# Sequence variants of a minibinder against a Microbulbifer carboxymuconolactone decarboxylase-like domain-containing protein

Target: MMSSIPLVECPDSDEGVRVFAEIQDELGGIPSIFRVYAHHEGLLEANWEKFKAVMLHGCLSAQLKEAIGLAVSADNHCDYGIYHHSTSLQMLGVDTAEIMRIRTDPKHVHFSEKEHALFDLARNANSAPDDHRQHLIAEARKLGARDDELLEALGVMELVLGFNHLAEVLSLVPTRTPHQK

Starting binder (93 residues): SLSKEELEEQLEVVKTLREQYEEAEQQIFIDLLVDELGEDGKGYQQLASFAKHDAKDPEKYLDEDGELDFDGLSIDDRLDLVEEFINYLIEQQ

The site on the target comprised a helical stretch from Asp79 to Gln90, loop residue Asp95, a helix from Thr96 to Thr104, and a C-terminal segment carrying Arg176 and His179. The binder met it mainly through helices 1 and 2 and the loop between them. All structures and binding effects described here were predicted by computation rather than measured. Each variant was compared with its parent, the best design up to that point.

1. For glutamate 25 to aspartate, predicted binding moved in neither direction. The shorter side chain in binder helix 2 no longer reached target Ile82 but kept the salt bridge to target Arg103, suggesting that length mattered little here. Glutamate was retained.

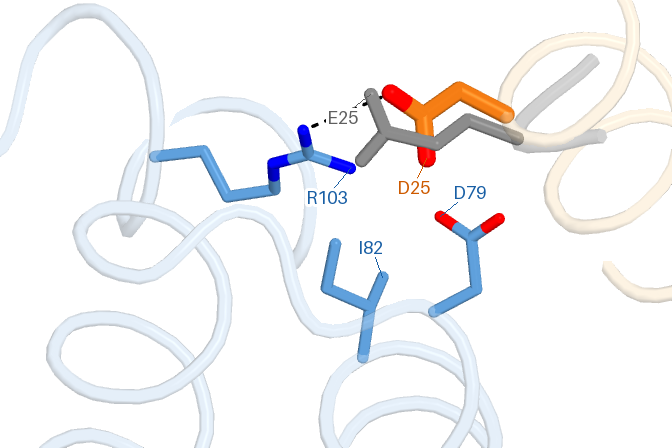
Glutamate 25 to aspartate, with the old side chain in gray, the new one in orange, and target Asp79, Ile82 and Arg103 in blue. Throughout, dashed lines are the polar contacts of just the one model drawn; only those that persist from model to model count as bonds in the text.

2. In the variant combining aspartate 31 to threonine with leucine 32 to valine, predicted affinity declined sharply. In the parent's helix 2, Asp31 paired with target Arg176, and Leu32 lay against target Ser86 and Gln90. The variant could not be placed reliably on the target and was discarded, with the share of each mutation unresolved.

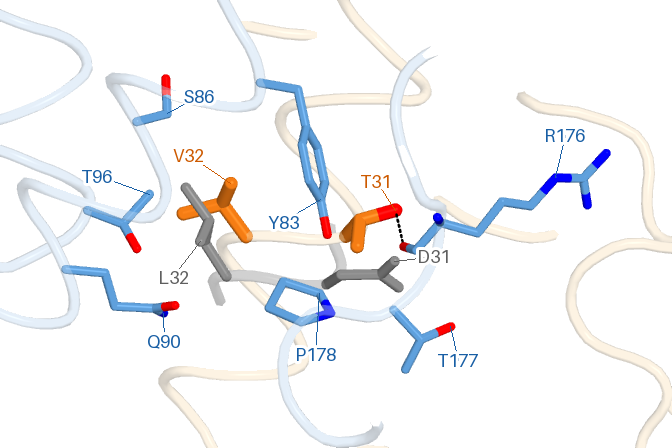
Aspartate 31 to threonine and leucine 32 to valine, with target residues including Ser86, Gln90 and Arg176.

3. Introduced together, phenylalanine 29 to tryptophan and aspartate 35 to asparagine produced a gain in computed binding. The larger ring in helix 2 kept target Ile99 and Met100, left Ile82, and reached Thr96 and Arg103. Binder Asn35 packed against and hydrogen-bonded to target Gln90, which aspartate had only grazed. Either mutation could have been responsible, and both were carried forward.

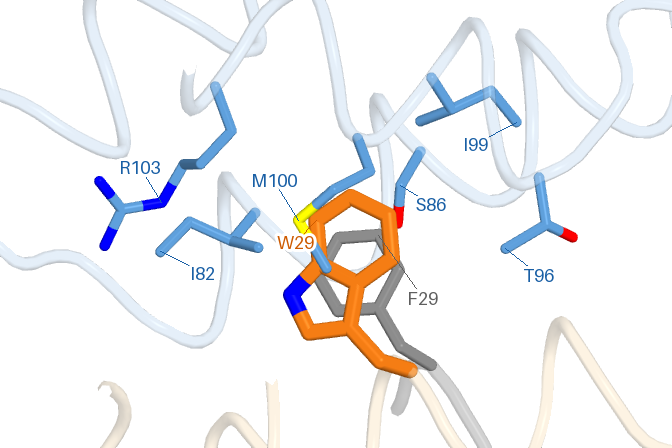
Phenylalanine 29 to tryptophan, with target residues including Thr96, Ile99, Met100 and Arg103.

4. With tyrosine 21 to phenylalanine, the predicted direction of binding was upward. This loop residue stayed against target Met100 and Arg103 and added Thr104, perhaps because the ring settled more easily without its hydroxyl. The variant became the parent.

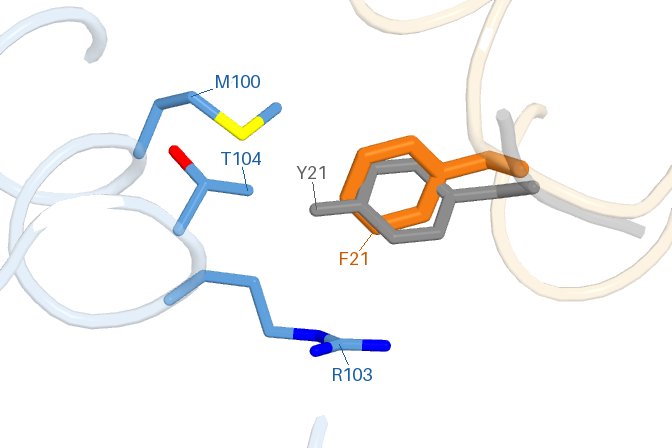
Tyrosine 21 to phenylalanine beside target Met100, Arg103 and Thr104.

5. For the glutamate 25 to glutamine variant, modelled affinity fell steeply. The salt bridge to target Arg103 became a hydrogen bond, and contact with target Ile82 disappeared. Aspartate had lost Ile82 harmlessly, so the missing charge was the likely cause, outweighing any relief of repulsion from target Asp79. The mutation was rejected.

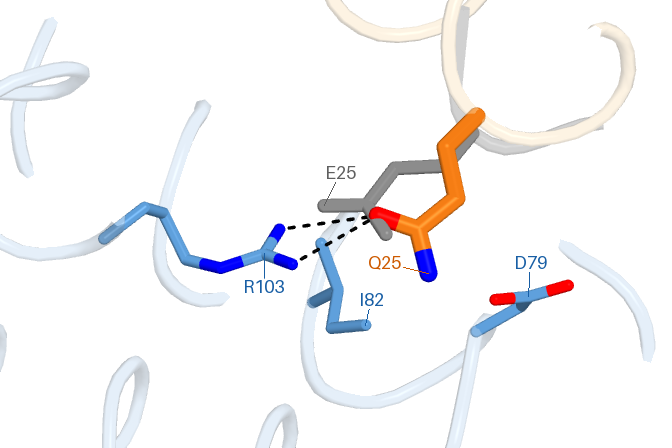
Glutamate 25 to glutamine near target Asp79, Ile82 and Arg103.

6. Placed in the parent, phenylalanine 21 to threonine and leucine 68 to isoleucine produced no net change in predicted binding. Threonine gave up the ring's contacts with target Met100, Arg103 and Thr104, while binder loop position 68 had no stable contact in either form. Binder Thr16 now reached target Thr104, possibly compensating. Neither mutation was kept.

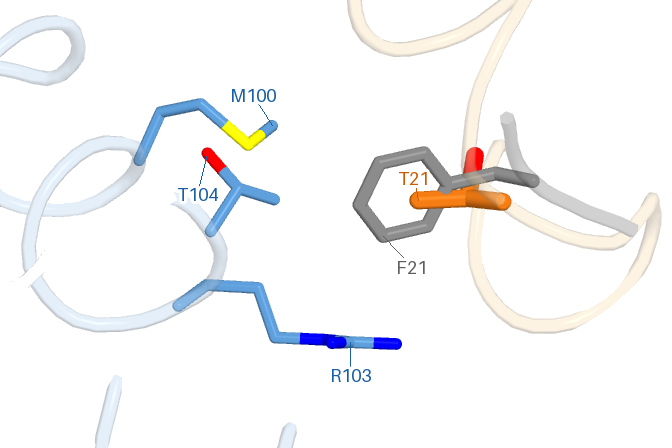
Phenylalanine 21 to threonine, with target Met100, Arg103 and Thr104.

7. For glutamine 27 to asparagine with glutamine 45 to asparagine, computed binding stayed level. The shorter side chains largely withdrew from target Arg176 and Lys181, respectively. Binder Asp31 also lost its salt bridge to target Arg176, and binder Asn35 its hold on target Gln90, so these contacts appeared dispensable. The parent was retained.

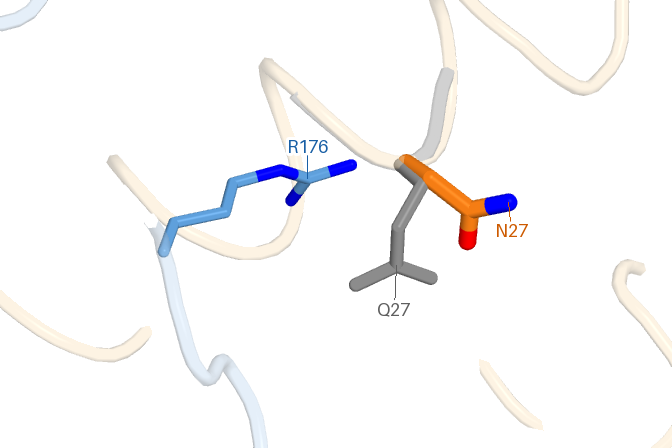
Glutamine 27 to asparagine beside target Arg176.

8. For the glutamine 45 to methionine variant, predicted affinity held steady. In binder helix 3, glutamine had touched target Lys181 and hydrogen-bonded to its backbone. Methionine did neither, suggesting that the target's last residue offered little anchorage. The mutation was not kept.

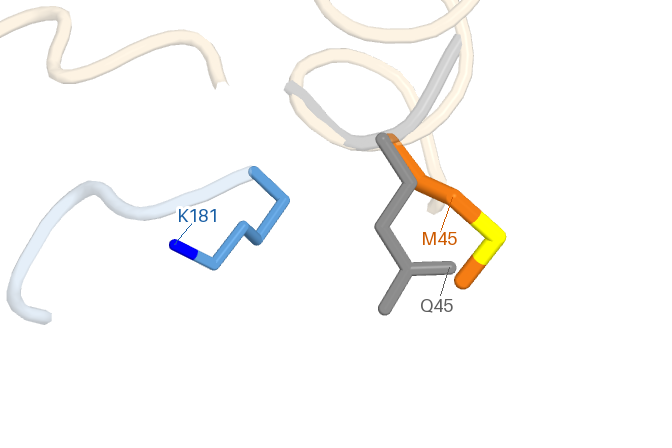
Glutamine 45 to methionine near target Lys181.

9. Introduced into the parent, leucine 32 to serine produced a large loss in modelled binding. Serine formed hydrogen bonds with target Thr96 but gave up the packing against target Ser86 and Gln90, and binder Trp29 and Asn35 lost contacts too. The new polar bonds apparently could not replace nonpolar bulk, and leucine stayed.

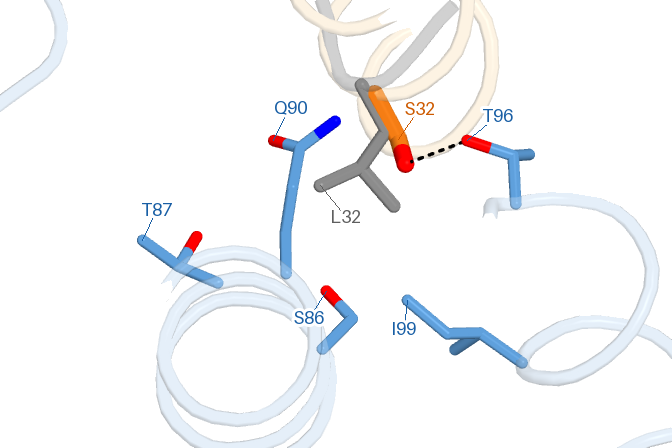
Leucine 32 to serine among target Ser86, Thr87, Gln90, Thr96 and Ile99.

10. With leucine 17 to alanine, predicted binding moved upward. This helix 1 residue had rested on target Met100 and now only brushed it, while binder Leu32 gained target Thr87. The contacts did not clearly explain the gain, although reduced crowding was possible. The variant became the parent.

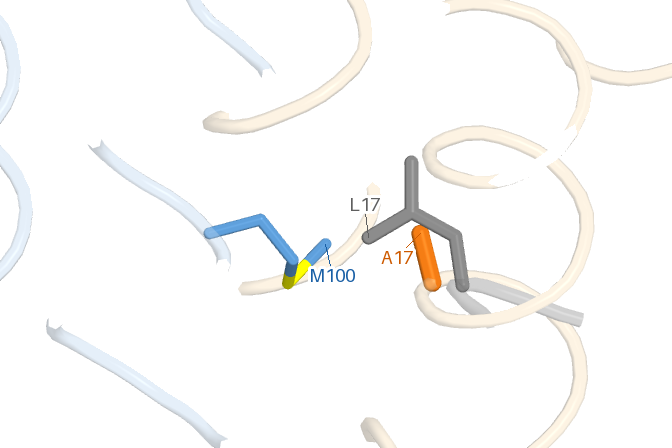
Leucine 17 to alanine beside target Met100.

11. For the phenylalanine 21 to arginine variant, computed affinity dropped markedly. Contacts with target Met100, Arg103 and Thr104 vanished, and binder Glu25 left target Ile82. Threonine had shed the ring's contacts without penalty, so a long, positive side chain near target Arg103 was the likelier problem. The mutation was rejected.

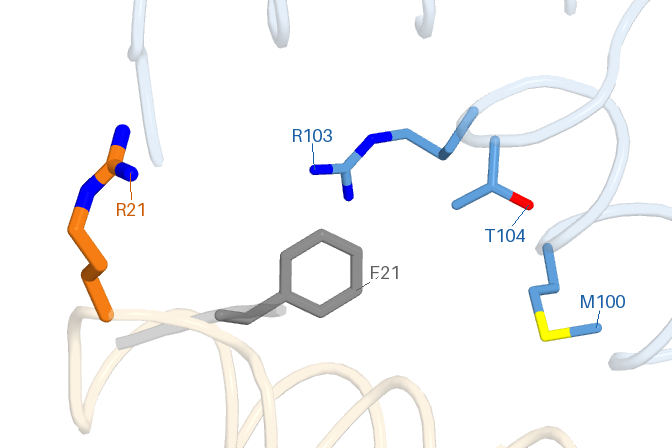
Phenylalanine 21 to arginine, with target Met100, Arg103 and Thr104.

12. Together, glutamate 6 to lysine and tryptophan 29 to phenylalanine produced no net change in predicted binding. Lys6 in binder helix 1 formed a new salt bridge with target Asp95, whereas Phe29 kept only target Met100. Binder Leu32 took up contact with target Thr96 and Ile99, possibly covering for the smaller ring. Neither mutation was kept.

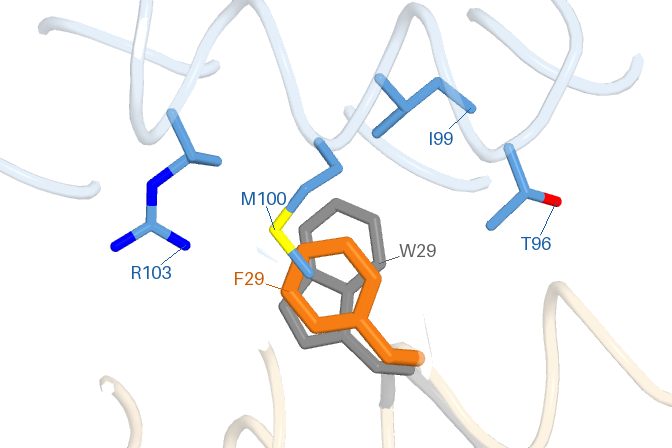
Tryptophan 29 to phenylalanine, with target Thr96, Ile99, Met100 and Arg103.

13. For glutamate 36 to asparagine, modelled binding showed no shift. This helix 2 position lost its hydrogen bonds to target Thr96, but it also stopped holding a negative charge beside target Asp95. The two effects may have cancelled, and glutamate remained.

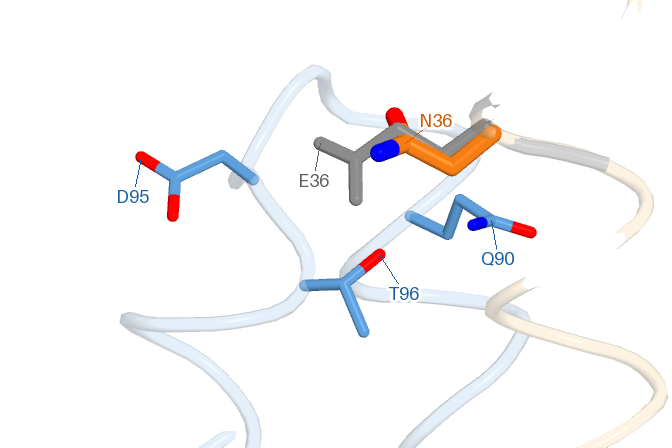
Glutamate 36 to asparagine near target Gln90, Asp95 and Thr96.

14. With tryptophan 29 to phenylalanine alone, predicted affinity held steady. Here phenylalanine matched tryptophan's contacts with target Thr96, Ile99, Met100 and Arg103. Either ring thus seemed adequate in this parent, which cautioned against crediting tryptophan alone for variant 3. Tryptophan was retained.

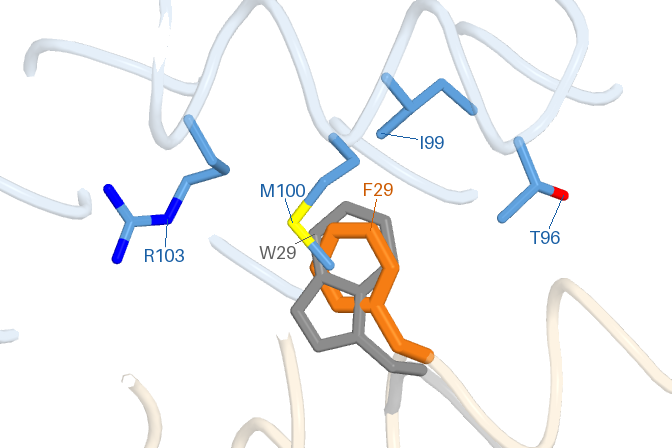
Tryptophan 29 to phenylalanine among target Thr96, Ile99, Met100 and Arg103.

15. Introduced into the parent, tryptophan 29 to leucine produced a loss in computed binding. Leucine reached only target Met100, and binder Leu32 picked up target Thr96 and Ile99. Variant 12 had tolerated a similar pattern, albeit with an added salt bridge, so the contacts alone were inconclusive. A flat aromatic ring may cover this surface better. The mutation was rejected.

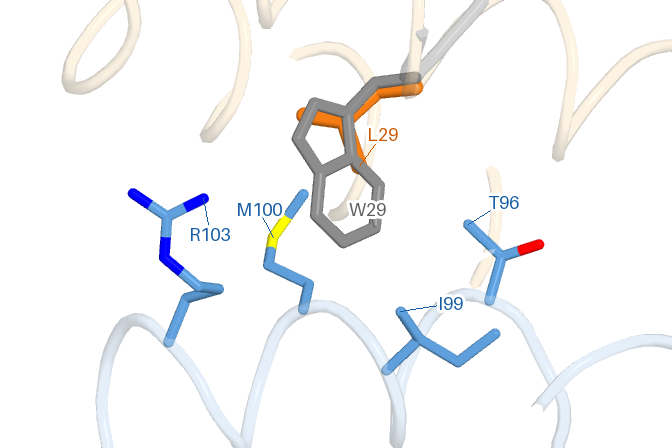
Tryptophan 29 to leucine, with target Thr96, Ile99, Met100 and Arg103.

16. For valine 13 to lysine with tyrosine 44 to histidine, predicted binding went steeply downward. Lys13 in binder helix 1 paired with target Asp95 but left Thr96, and binder Glu9 and Phe21 lost target Ala97 and Met100, respectively. His44 in helix 3 kept contact with target His179 and added a hydrogen bond. Lysine plausibly disrupted a snug nonpolar patch, although it was not tested alone. Both mutations were discarded.

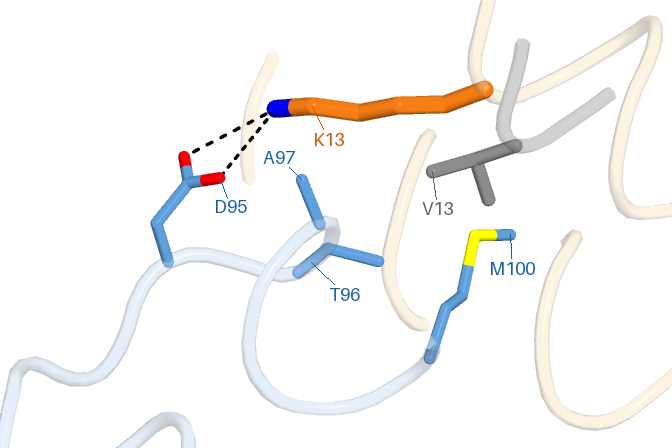
Valine 13 to lysine near target Asp95, Thr96, Ala97 and Met100.

17. In the variant pairing glutamine 10 to phenylalanine with phenylalanine 21 to isoleucine, modelled affinity was essentially unchanged. Phe10 in binder helix 1 lay against target Thr96 and Ala97, which glutamine had scarcely reached. Ile21 kept target Met100 and Arg103, while target Thr104 passed to binder Thr16. The parent was retained.

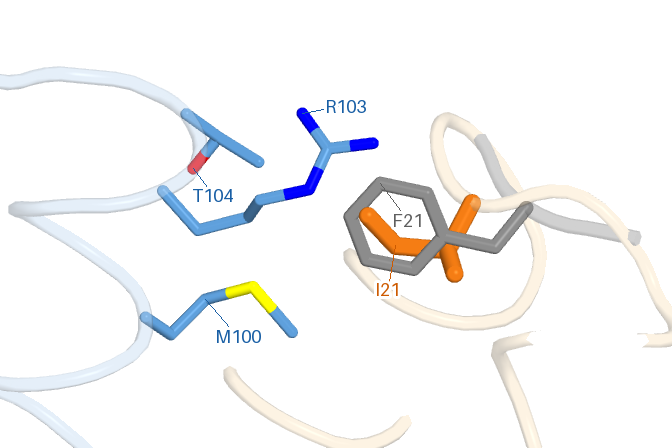
Phenylalanine 21 to isoleucine beside target Met100, Arg103 and Thr104.

18. Placed in the parent, asparagine 35 to histidine produced no net change in predicted binding. Histidine still leaned on target Gln90 but lacked the hydrogen bond, which, as in variant 7, appeared unnecessary. Asparagine stayed.

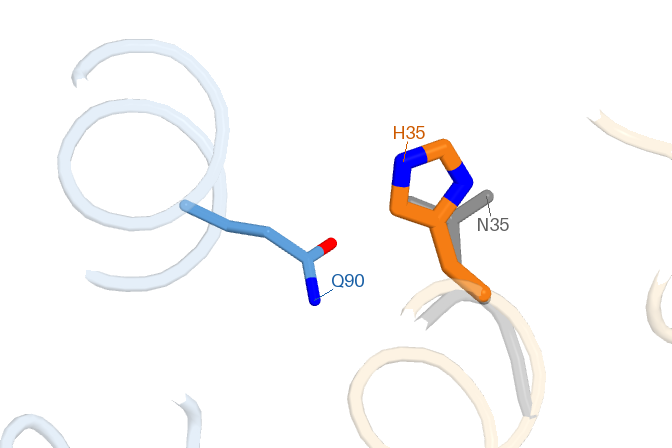
Asparagine 35 to histidine beside target Gln90.

The best design overall was variant 10, whose interface was confidently modelled and whose predicted binding far exceeded that of the starting binder. It carried leucine 17 to alanine, tyrosine 21 to phenylalanine, phenylalanine 29 to tryptophan and aspartate 35 to asparagine.

Final binder: SLSKEELEEQLEVVKTAREQFEEAEQQIWIDLLVNELGEDGKGYQQLASFAKHDAKDPEKYLDEDGELDFDGLSIDDRLDLVEEFINYLIEQQ

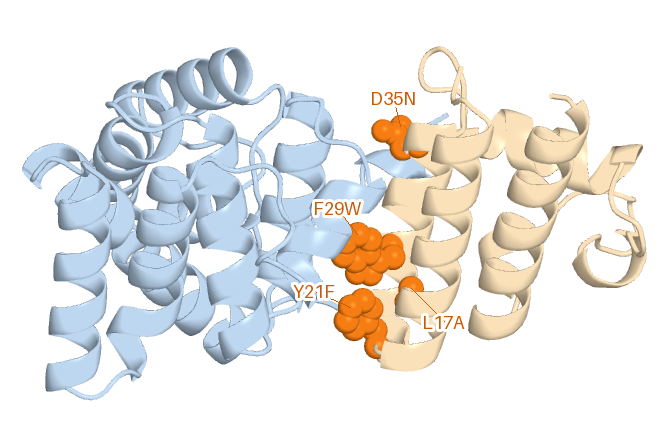
The final complex, with the target in pale blue, the binder in pale orange and side chains that differ from the start as orange spheres.

Overall, the predictions favored nonpolar packing on the target's helices, flanked by a salt bridge to target Arg103. On binder helix 2, this meant a negative charge at position 25, an aromatic ring at 29 over target Met100, and leucine at 32 against target Ser86 and Gln90. Nearby, they favored alanine over leucine at binder position 17, phenylalanine over tyrosine at 21, and probably a compact nonpolar residue at 13. Position 21 also tolerated threonine or isoleucine in paired mutations, and the polar contacts of positions 27, 35, 36 and 45 were forgiving. The changes to avoid, by these predictions, were arginine at 21, loss of charge at 25, leucine at 29, a small polar residue at 32 and, less certainly, lysine at 13.